# Side-chain replacements in a minibinder against an XRE family transcriptional regulator

The target is an XRE family transcriptional regulator from Cytophagales.

Target sequence: MRNKDKEFQKAFGKHVRRLREEKQWSQDQLATESKMEVNQISRIENGRHAANMHTIKAIAIALGKYPDELLRFEFPLKLNTDFSLLHRKKNRPATTATIIELLHTDYLEKPRSVLEITEKCADLYSVRLNSSATSGVLKKLVIEKKLKKTLSPKRKGSFLYEKRIK

Starting binder sequence: SVRSDIYFLLNFLQFINMELSRGEVAEGRENIEVVLFLFRRFKARLRRLGIDDPETRRGVARIDDAAGETFIAVLALSQ

Backbone model:
């Protein structure tokens, strides 16, 4: 676990302790109400154990809070950018990253072909995407329900991609 | 409040990155979809209320950058 993840765990634990102390509860009382062991509560509050979503929900319910309230505290964001660097280092060209950047624009709010997408990325980002790799990423995004695929009315046997509205 | 919503969204993204660090990729994938939905609704609320102060713009930009990086990480780790 990285040092910045440990910093977040400590900040989260302090926030849980603060919420518990507002109810004037002991750690044992919170453990009982959340159906957890007191050692688990202590480890979470001291930042020695990471809470998963199930644990967050159980603690929130015990405290009479919505689960999002357990995440409402000041913390300087420290993302793990190593995953993004590893993706780029695997010689996967900027195809996935470039398509994701395009998704943050309004370009795919209308149906677009693979060719249109690759040309737009070249225009916006100066990146030449391989059509096969682009098609692969787009198909994965369709599987993930981020895009939908339709038949082109203009080009027989080709597909158009657009954002799912949600 | 706007400030509290910004903290929530940033902390949720930090939580997702911690899930990914632990190899909990399926959980990270589900949760990134949730936070992207909540972020879209948050931005719509800011537009509706006419909120556009520099501090809020910075917070929105930070969330946007973090969400993009997290989404890329989810896709990379899902391969």
């Amino acid at each position: 676990m990285r040092n910045k993840d440990k910093e977040f765990q400590k900040a989260f634990g302090k926030h849980v302790r603060r919420l518990r102390e507002e109810k004037q509860w002991s750690q044992d009382q919170l453990a009982t109400e959340s159906k957890m062991e007191v050692n688990q509560i202590s480890r979470i509050e001291n930042g020695r154990h990471a809470a998963n979503m199930h644990t967050i929900k159980a603690i929130a319910i015990a405290l009479g809070k919505y689960p999002d309230e357990l995440l409402r505290f000041e913390f300087p964001l420290k993302l793990n950018t190593d995953f993004s660097l590893l993706h780029r280092k695997k010689n996967r060209p900027a195809t996935t990253a470039t398509i994701i950047e395009l998704l943050h624009t309004d370009y795919l709010e209308k149906p677009r072909s693979v060719l249109e997408i690759t040309e737009k990325c070249a225009d916006l980002y100066s990146v030449r995407l391989n059509s096969s790799a682009t098609s692969g990423v787009l198909k994965k995004l369709v599987i993930e329900k981020k895009l939908k695929k339709t038949l082109s009315p203009k080009r027989k046997g080709s597909f158009l991609y657009e954002k799912r509205i949600k | 409040s706007v400030r509290s919503d910004i903290y929530f969204l940033l902390n949720f993204l930090q939580f997702i990155n911690m899930e990914l660090s632990r190899g909990e990729v399926a959980e990270g994938r589900e949760n990134i979809e949730v936070v992207l939905f909540l972020f879209r609704r948050f931005k719509a609320r800011l537009r509706r209320l006419g909120i556009d102060d520099p501090e809020t713009r910075r917070g929105v930009a930070r969330i946007d950058d973090a969400a993009g990086e997290t989404f890329i990480a989810v896709l990379a780790l899902s391969q």

All structures and binding outcomes described here come from computation, and none from measurement.

## 1. F12→Y

The first mutant carries F12→Y in binder helix 1, where phenylalanine rests against target M53 and L71. Engineered into the starting design, the replacement is predicted to loosen binding. Tyrosine keeps both partners, but the binder shifts, its R3 gaining a salt bridge to target E74 and its N17 leaving target L79. The added hydroxyl may suit this nonpolar patch poorly. The starting sequence remains the working design.

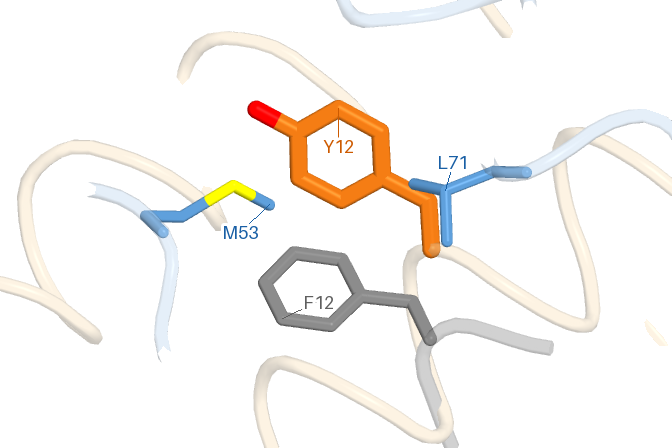
F12→Y beside target M53 and L71, with the old side chain gray, the new one orange and target residues blue. These views use one predicted model apiece and draw its polar contacts as dashes; the text goes by what most predictions agree on, which may be fewer bonds.

## 2. N31→L and A76→R

Binder N31, in helix 2, grazes target M53, while A76, in helix 3, has no steady partner. Should the binder carry N31→L and A76→R, its affinity is expected to hold roughly steady. Leucine meets target M53 and arginine meets target H87, but the binder moves and its Q14 loses target F75. Gains and losses may cancel, and neither replacement is kept.

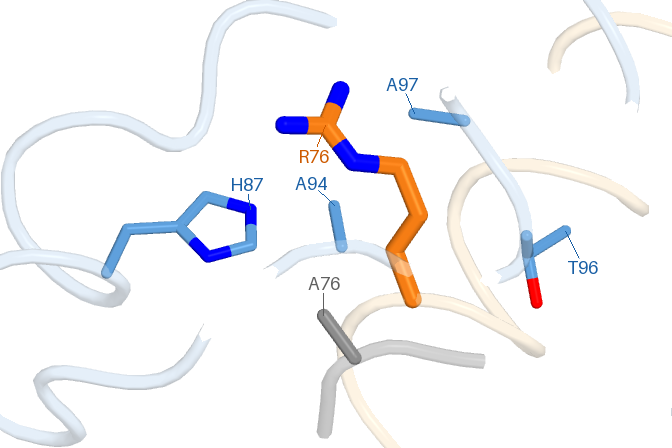
A76→R with target H87, A94, T96 and A97.

## 3. N11→F and F15→M

N11→F and F15→M both alter helix 1. Binder N11 lies against target F8, L71 and F73 and hydrogen-bonds to the backbone of the latter two, while F15 covers target N52, M53 and I56. Predicted binding after these replacements is far weaker, and they are discarded. The mutant cannot be placed reliably on the target. A phenylalanine side chain cannot supply the amide's hydrogen bonds, which is a plausible cause, although the methionine may contribute.

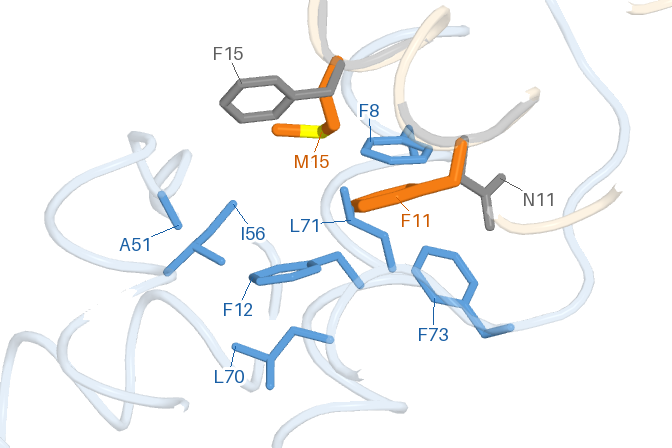
N11→F and F15→M, laid onto the earlier pose, with target residues including F8, I56, L71 and F73.

## 4. F15→L

F15→L removes the binder ring that covers target N52, M53 and I56. Compared with the working design, it is predicted to leave affinity about the same. Leucine retains M53 and I56 but not N52, and a shift brings binder S21 against target F83. A smaller hydrophobic group appears sufficient here, but the working design keeps F15.

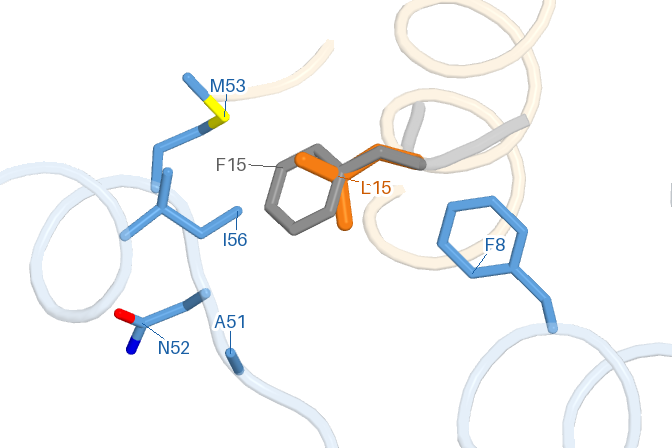
F15→L with target F8, A51, N52, M53 and I56.

## 5. N11→L and L75→W

N11→L removes the amide bonded to the backbone of target L71 and F73, and L75→W enlarges a helix 3 residue with no stable contact. The pair is likely very detrimental to binding and is not adopted. No dependable bound arrangement emerges. Leucine is close to asparagine in size, which suggests that position 11 needs its hydrogen bonds, though the tryptophan's effect cannot be separated.

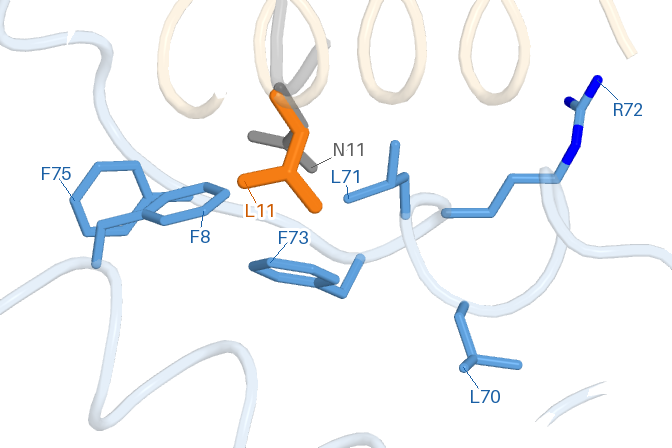
N11→L, laid onto the earlier pose, with target F8, L70, L71, R72, F73 and F75.

## 6. F12→L

F12→L shrinks the binder side chain that meets target M53 and L71. The computed outcome for engagement of the target is an improvement, and this mutant becomes the working design. Leucine holds only L71, while binder R3 gains a salt bridge to target E74 and binder N17 loosens from target L79. Those two secondary changes also accompany tyrosine, so the advantage more probably lies in the fit of a compact, nonpolar side chain.

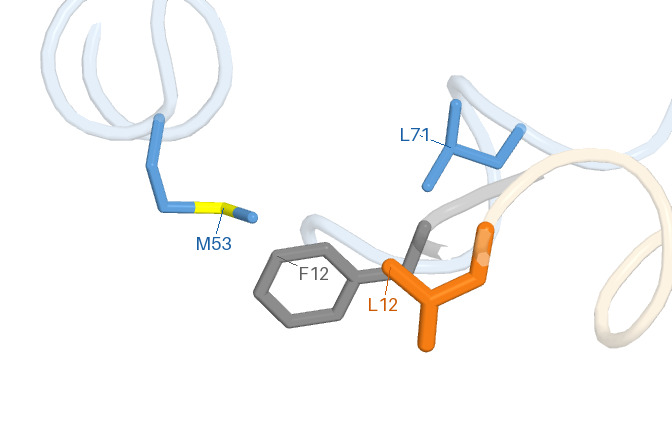
F12→L with target M53 and L71.

## 7. K43→R

K43→R changes a helix 2 lysine that only brushes target D123. Built into the working design, it is predicted to loosen binding greatly, so lysine stays. Arginine finds no lasting partner on the target. The charge is conserved, and the contacts do not explain so large a loss.

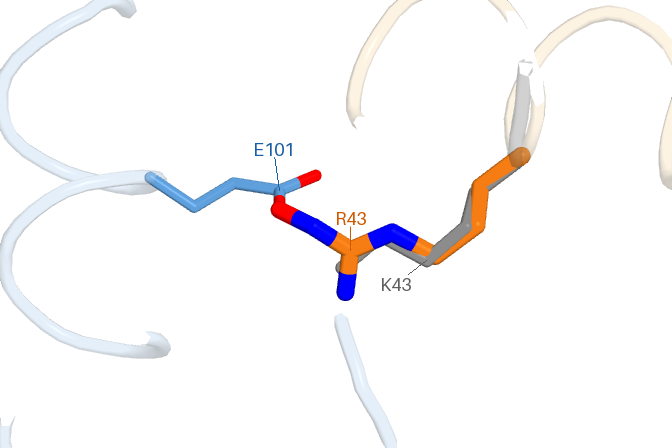
K43→R with target E101, the old binder laid onto the new pose.

## 8. G28→A

G28→A adds a methyl group at a helix 2 position without steady target contact. Should the binder carry it, modelled affinity falls sharply, and glycine is retained. Alanine also has no partner. Binder N17 gains target F83, but in helix 3, D64, I72 and L75 lose target R128, V127 and E101, respectively. The methyl may disturb how the binder's helices fit together.

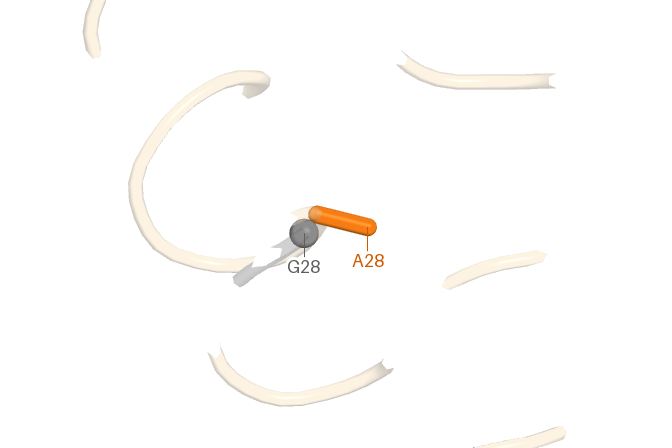
G28→A, with no target residue near enough to be drawn.

## 9. R3→Y

R3→Y replaces the helix 1 arginine that forms a salt bridge with target E74. Computed binding after the replacement is much weaker, and R3 stays. Tyrosine makes no persistent contact, although binder F15 gains target A51. Losing a positive charge near E74 may account for part of the decline.

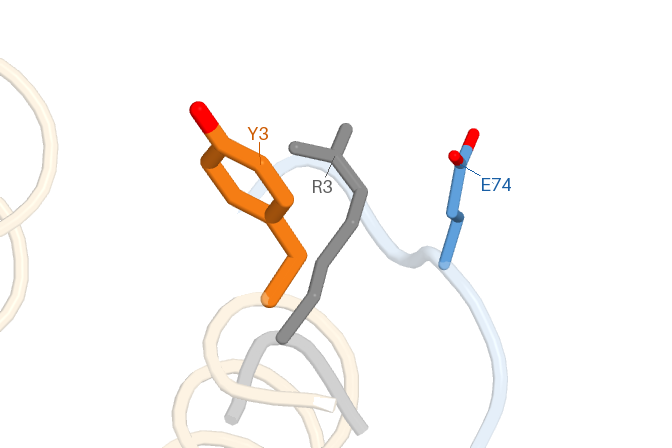
R3→Y with target E74.

## 10. L10→S and N17→S

L10→S and N17→S place two serines in helix 1, where L10 leans on target L77 and N17 skims target L79, N80 and F83. The pair is predicted to enhance affinity, and both enter the working design. S17 hydrogen-bonds to target R2, partly through a backbone group, while S10 keeps only slight contact with L77. Binder R3 loses its bridge to target E74, so that bridge seems dispensable, and binder L77 leaves target F83. The new bonds may outweigh these losses, but neither serine can be credited alone.

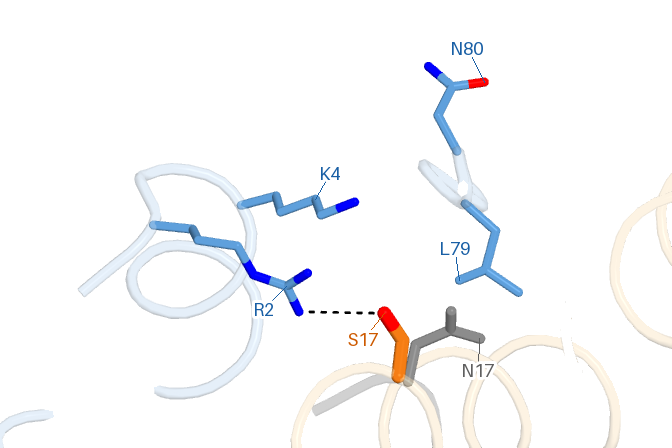
N17→S with target R2, K4, L79 and N80.

## 11. K43→R and R62→E

This mutant combines K43→R with R62→E in helix 3. The original residues lightly touch target D123 and L77, respectively. Relative to the working design, the combination is likely highly detrimental to binding and is dropped. R43 has no steady partner, and E62 remains marginal to target L77. The binder shifts, and its R29, L36 and R40 lose target E101, Y125 and D123, respectively. Disengagement of helix 2 probably contributes, and the result agrees with that of K43→R alone.

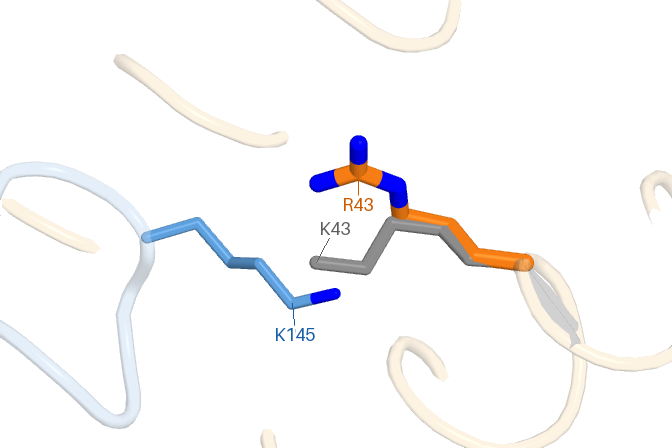
K43→R with target K145, the old binder laid onto the new pose.

## 12. K43→R and T70→I

Here K43→R, at the lysine bordering target D123, accompanies T70→I, at a helix 3 threonine grazing target L79. The predicted outcome for engagement of the target is a loss, and neither is kept. I70 settles against L79, and R43 brushes target T98, Y125 and V127. However, the binder moves, and its S17, R29 and L36 lose their respective interactions with target R2, E101 and Y125. The added hydrophobic contact apparently fails to compensate.

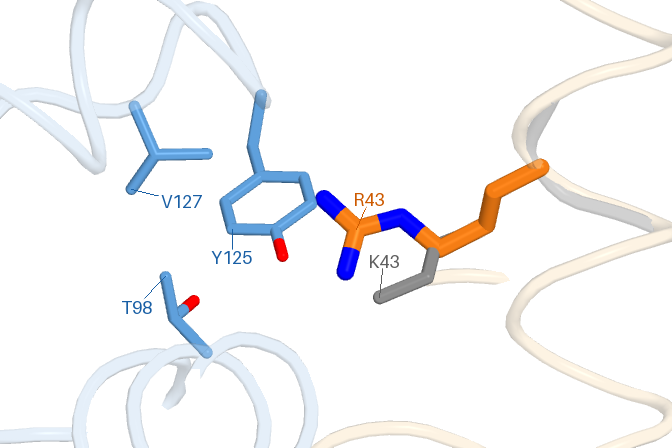
K43→R with target T98, Y125 and V127, the old binder laid onto the new pose.

## 13. Q14→F and S21→D

Q14→F and S21→D alter helix 1, where Q14 lies on target F8 and F75 and S21 just reaches target R2 and D5. Introduced into the working design, they are predicted to loosen binding and are set aside. F14 keeps the glutamine's partners and adds target K4 and D5, but D21 sits close to the negative charge of that same D5. Repulsion may outweigh the broader packing, although the two effects are not isolated.

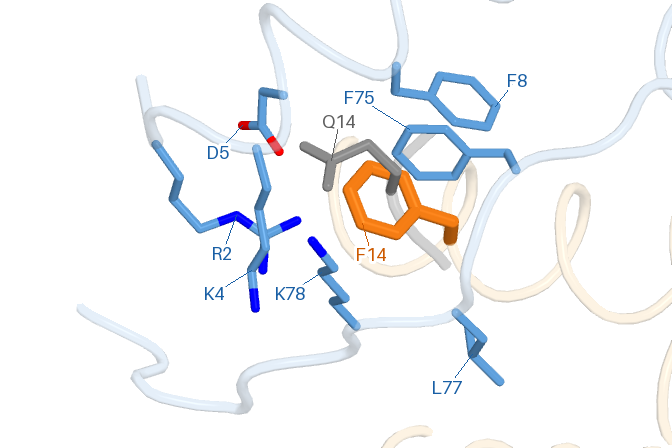
Q14→F with target residues including K4, D5, F8 and F75.

## 14. R29→Y and Q79→L

Binder R29, in helix 2, forms a salt bridge with target E101, whereas the terminal Q79 has no regular partner. Should the binder carry R29→Y and Q79→L, its affinity is expected to fall steeply, so the working design is unchanged. Y29 makes no stable contact, and the new leucine merely skims target R92 and T96. As the binder shifts, its L36 leaves target Y125 and its R40 leaves target D123 and L124. The bridge may help hold helix 2 in place, though the leucine could share responsibility.

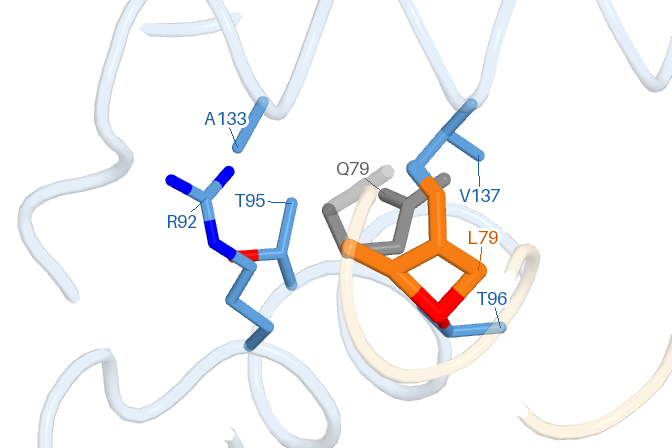
Q79→L with target R92, T95, T96, A133 and V137, the old binder laid onto the new pose.

## 15. T70→I

T70→I now appears alone, at the threonine on the edge of target L79. Modelled binding after the replacement is weaker, and threonine stays. Isoleucine again presses on L79, and binder S17 again loses a hydrogen bond to target R2. Both mutants containing I70 show this exchange, which suggests that added bulk here compromises a more useful polar contact.

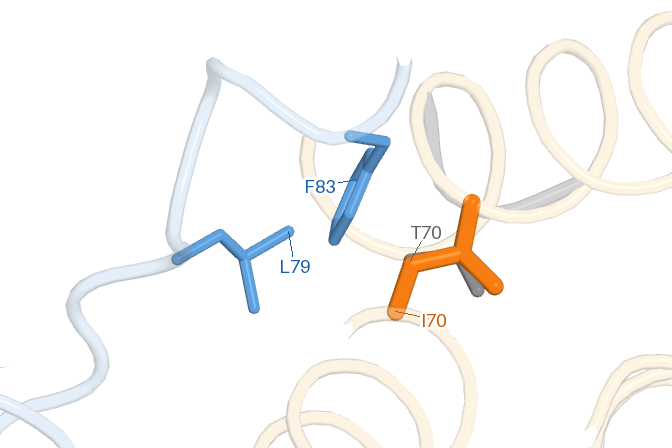
T70→I with target L79 and F83, the old binder laid onto the new pose.

## 16. S17→E and I63→W

S17→E replaces the serine bonded to target R2, and I63→W enlarges a helix 3 residue in faint contact with target L77. Compared with the working design, the pair is predicted to reduce affinity greatly and is rejected. E17 forms a salt bridge with target R2, hydrogen-bonds to N80 and lies against N80 and F83, but also approaches the like-charged target D5. W63 rests on target L77. Elsewhere, binder M18, D64 and L75 lose target Q9, R128 and E101, respectively. Repulsion, bulk or both may cost more than the local contacts return.

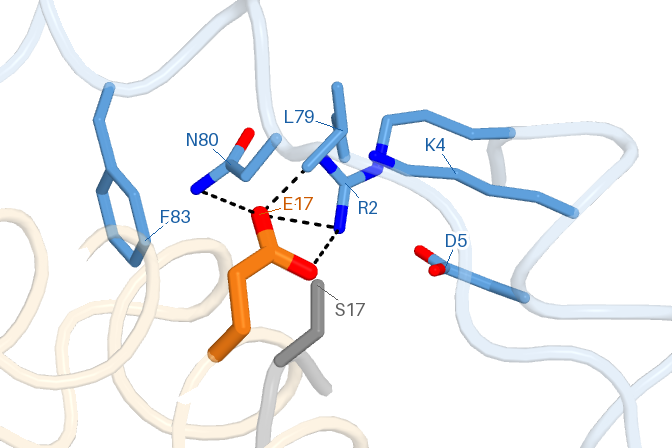
S17→E with target R2, K4, D5, L79, N80 and F83.

## 17. R62→E

R62→E alone reverses the charge of a helix 3 residue that scarcely reaches target L77. It is likely detrimental to binding relative to the working design and is not kept. Glutamate touches L77 just as lightly, yet binder S17, R29 and L36 lose their respective interactions with target R2, E101 and Y125. The effect seems indirect, perhaps electrostatic, since the local contact does not explain it.

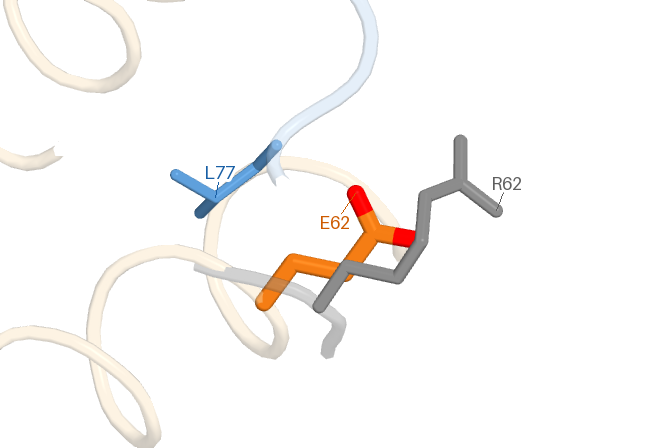
R62→E with target L77.

## The final design and what the target favors

The best design carries L10→S, F12→L and N17→S, and is predicted to bind far better than the starting sequence.

Final binder sequence: SVRSDIYFLSNLLQFISMELSRGEVAEGRENIEVVLFLFRRFKARLRRLGIDDPETRRGVARIDDAAGETFIAVLALSQ

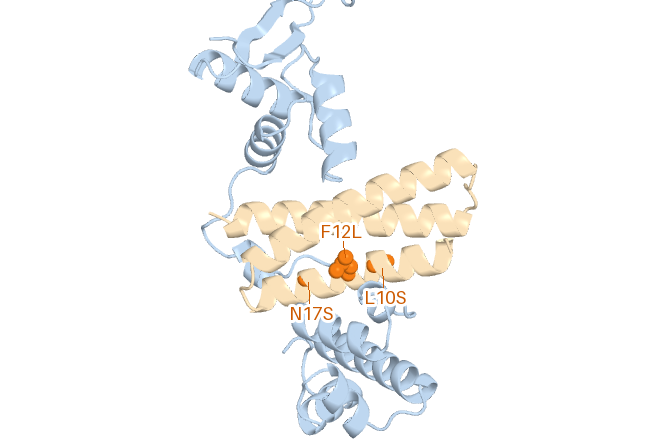
The final complex, with the target pale blue, the binder pale orange and side chains that differ from the start as orange spheres.

The predictions favor a binder whose helix 1 combines specific polar bonds with moderately sized hydrophobic groups. Asparagine is preferred at position 11, where it bonds to the backbone of target L71 and F73. Nearby, binder S4 and D5 make polar contacts with target R72, and the rings of binder Y7 and F8 cover target D68 and L71 through E74. Leucine outperforms both aromatic residues tested at position 12, while either phenylalanine or leucine serves at position 15. Binder Q14 and M18 both meet target F8. Serine at position 17, bonded to target R2, is favored together with serine at position 10.

The other helices extend the interface. In helix 2, the predictions favor keeping the positive R29 opposite target E101, the hydrophobic L36 on target Y125, and R40 against target D123 and L124. In helix 3, the acidic D64 engages target S126 and R128, the small A66 fits against target L77 and L79, and the nonpolar F71, I72 and L75 cover target A97, E101, Y125 and V127.

The single replacements to avoid are R3→Y, F12→Y, G28→A, K43→R, R62→E and T70→I. Paired replacements argue, less directly, against hydrophobic residues at position 11 and against acidic residues at positions 17 and 21, near target D5. Overall, the predictions favor preserving contacts across all three helices over adding local packing, and even binder positions that hardly meet the target can disturb those contacts.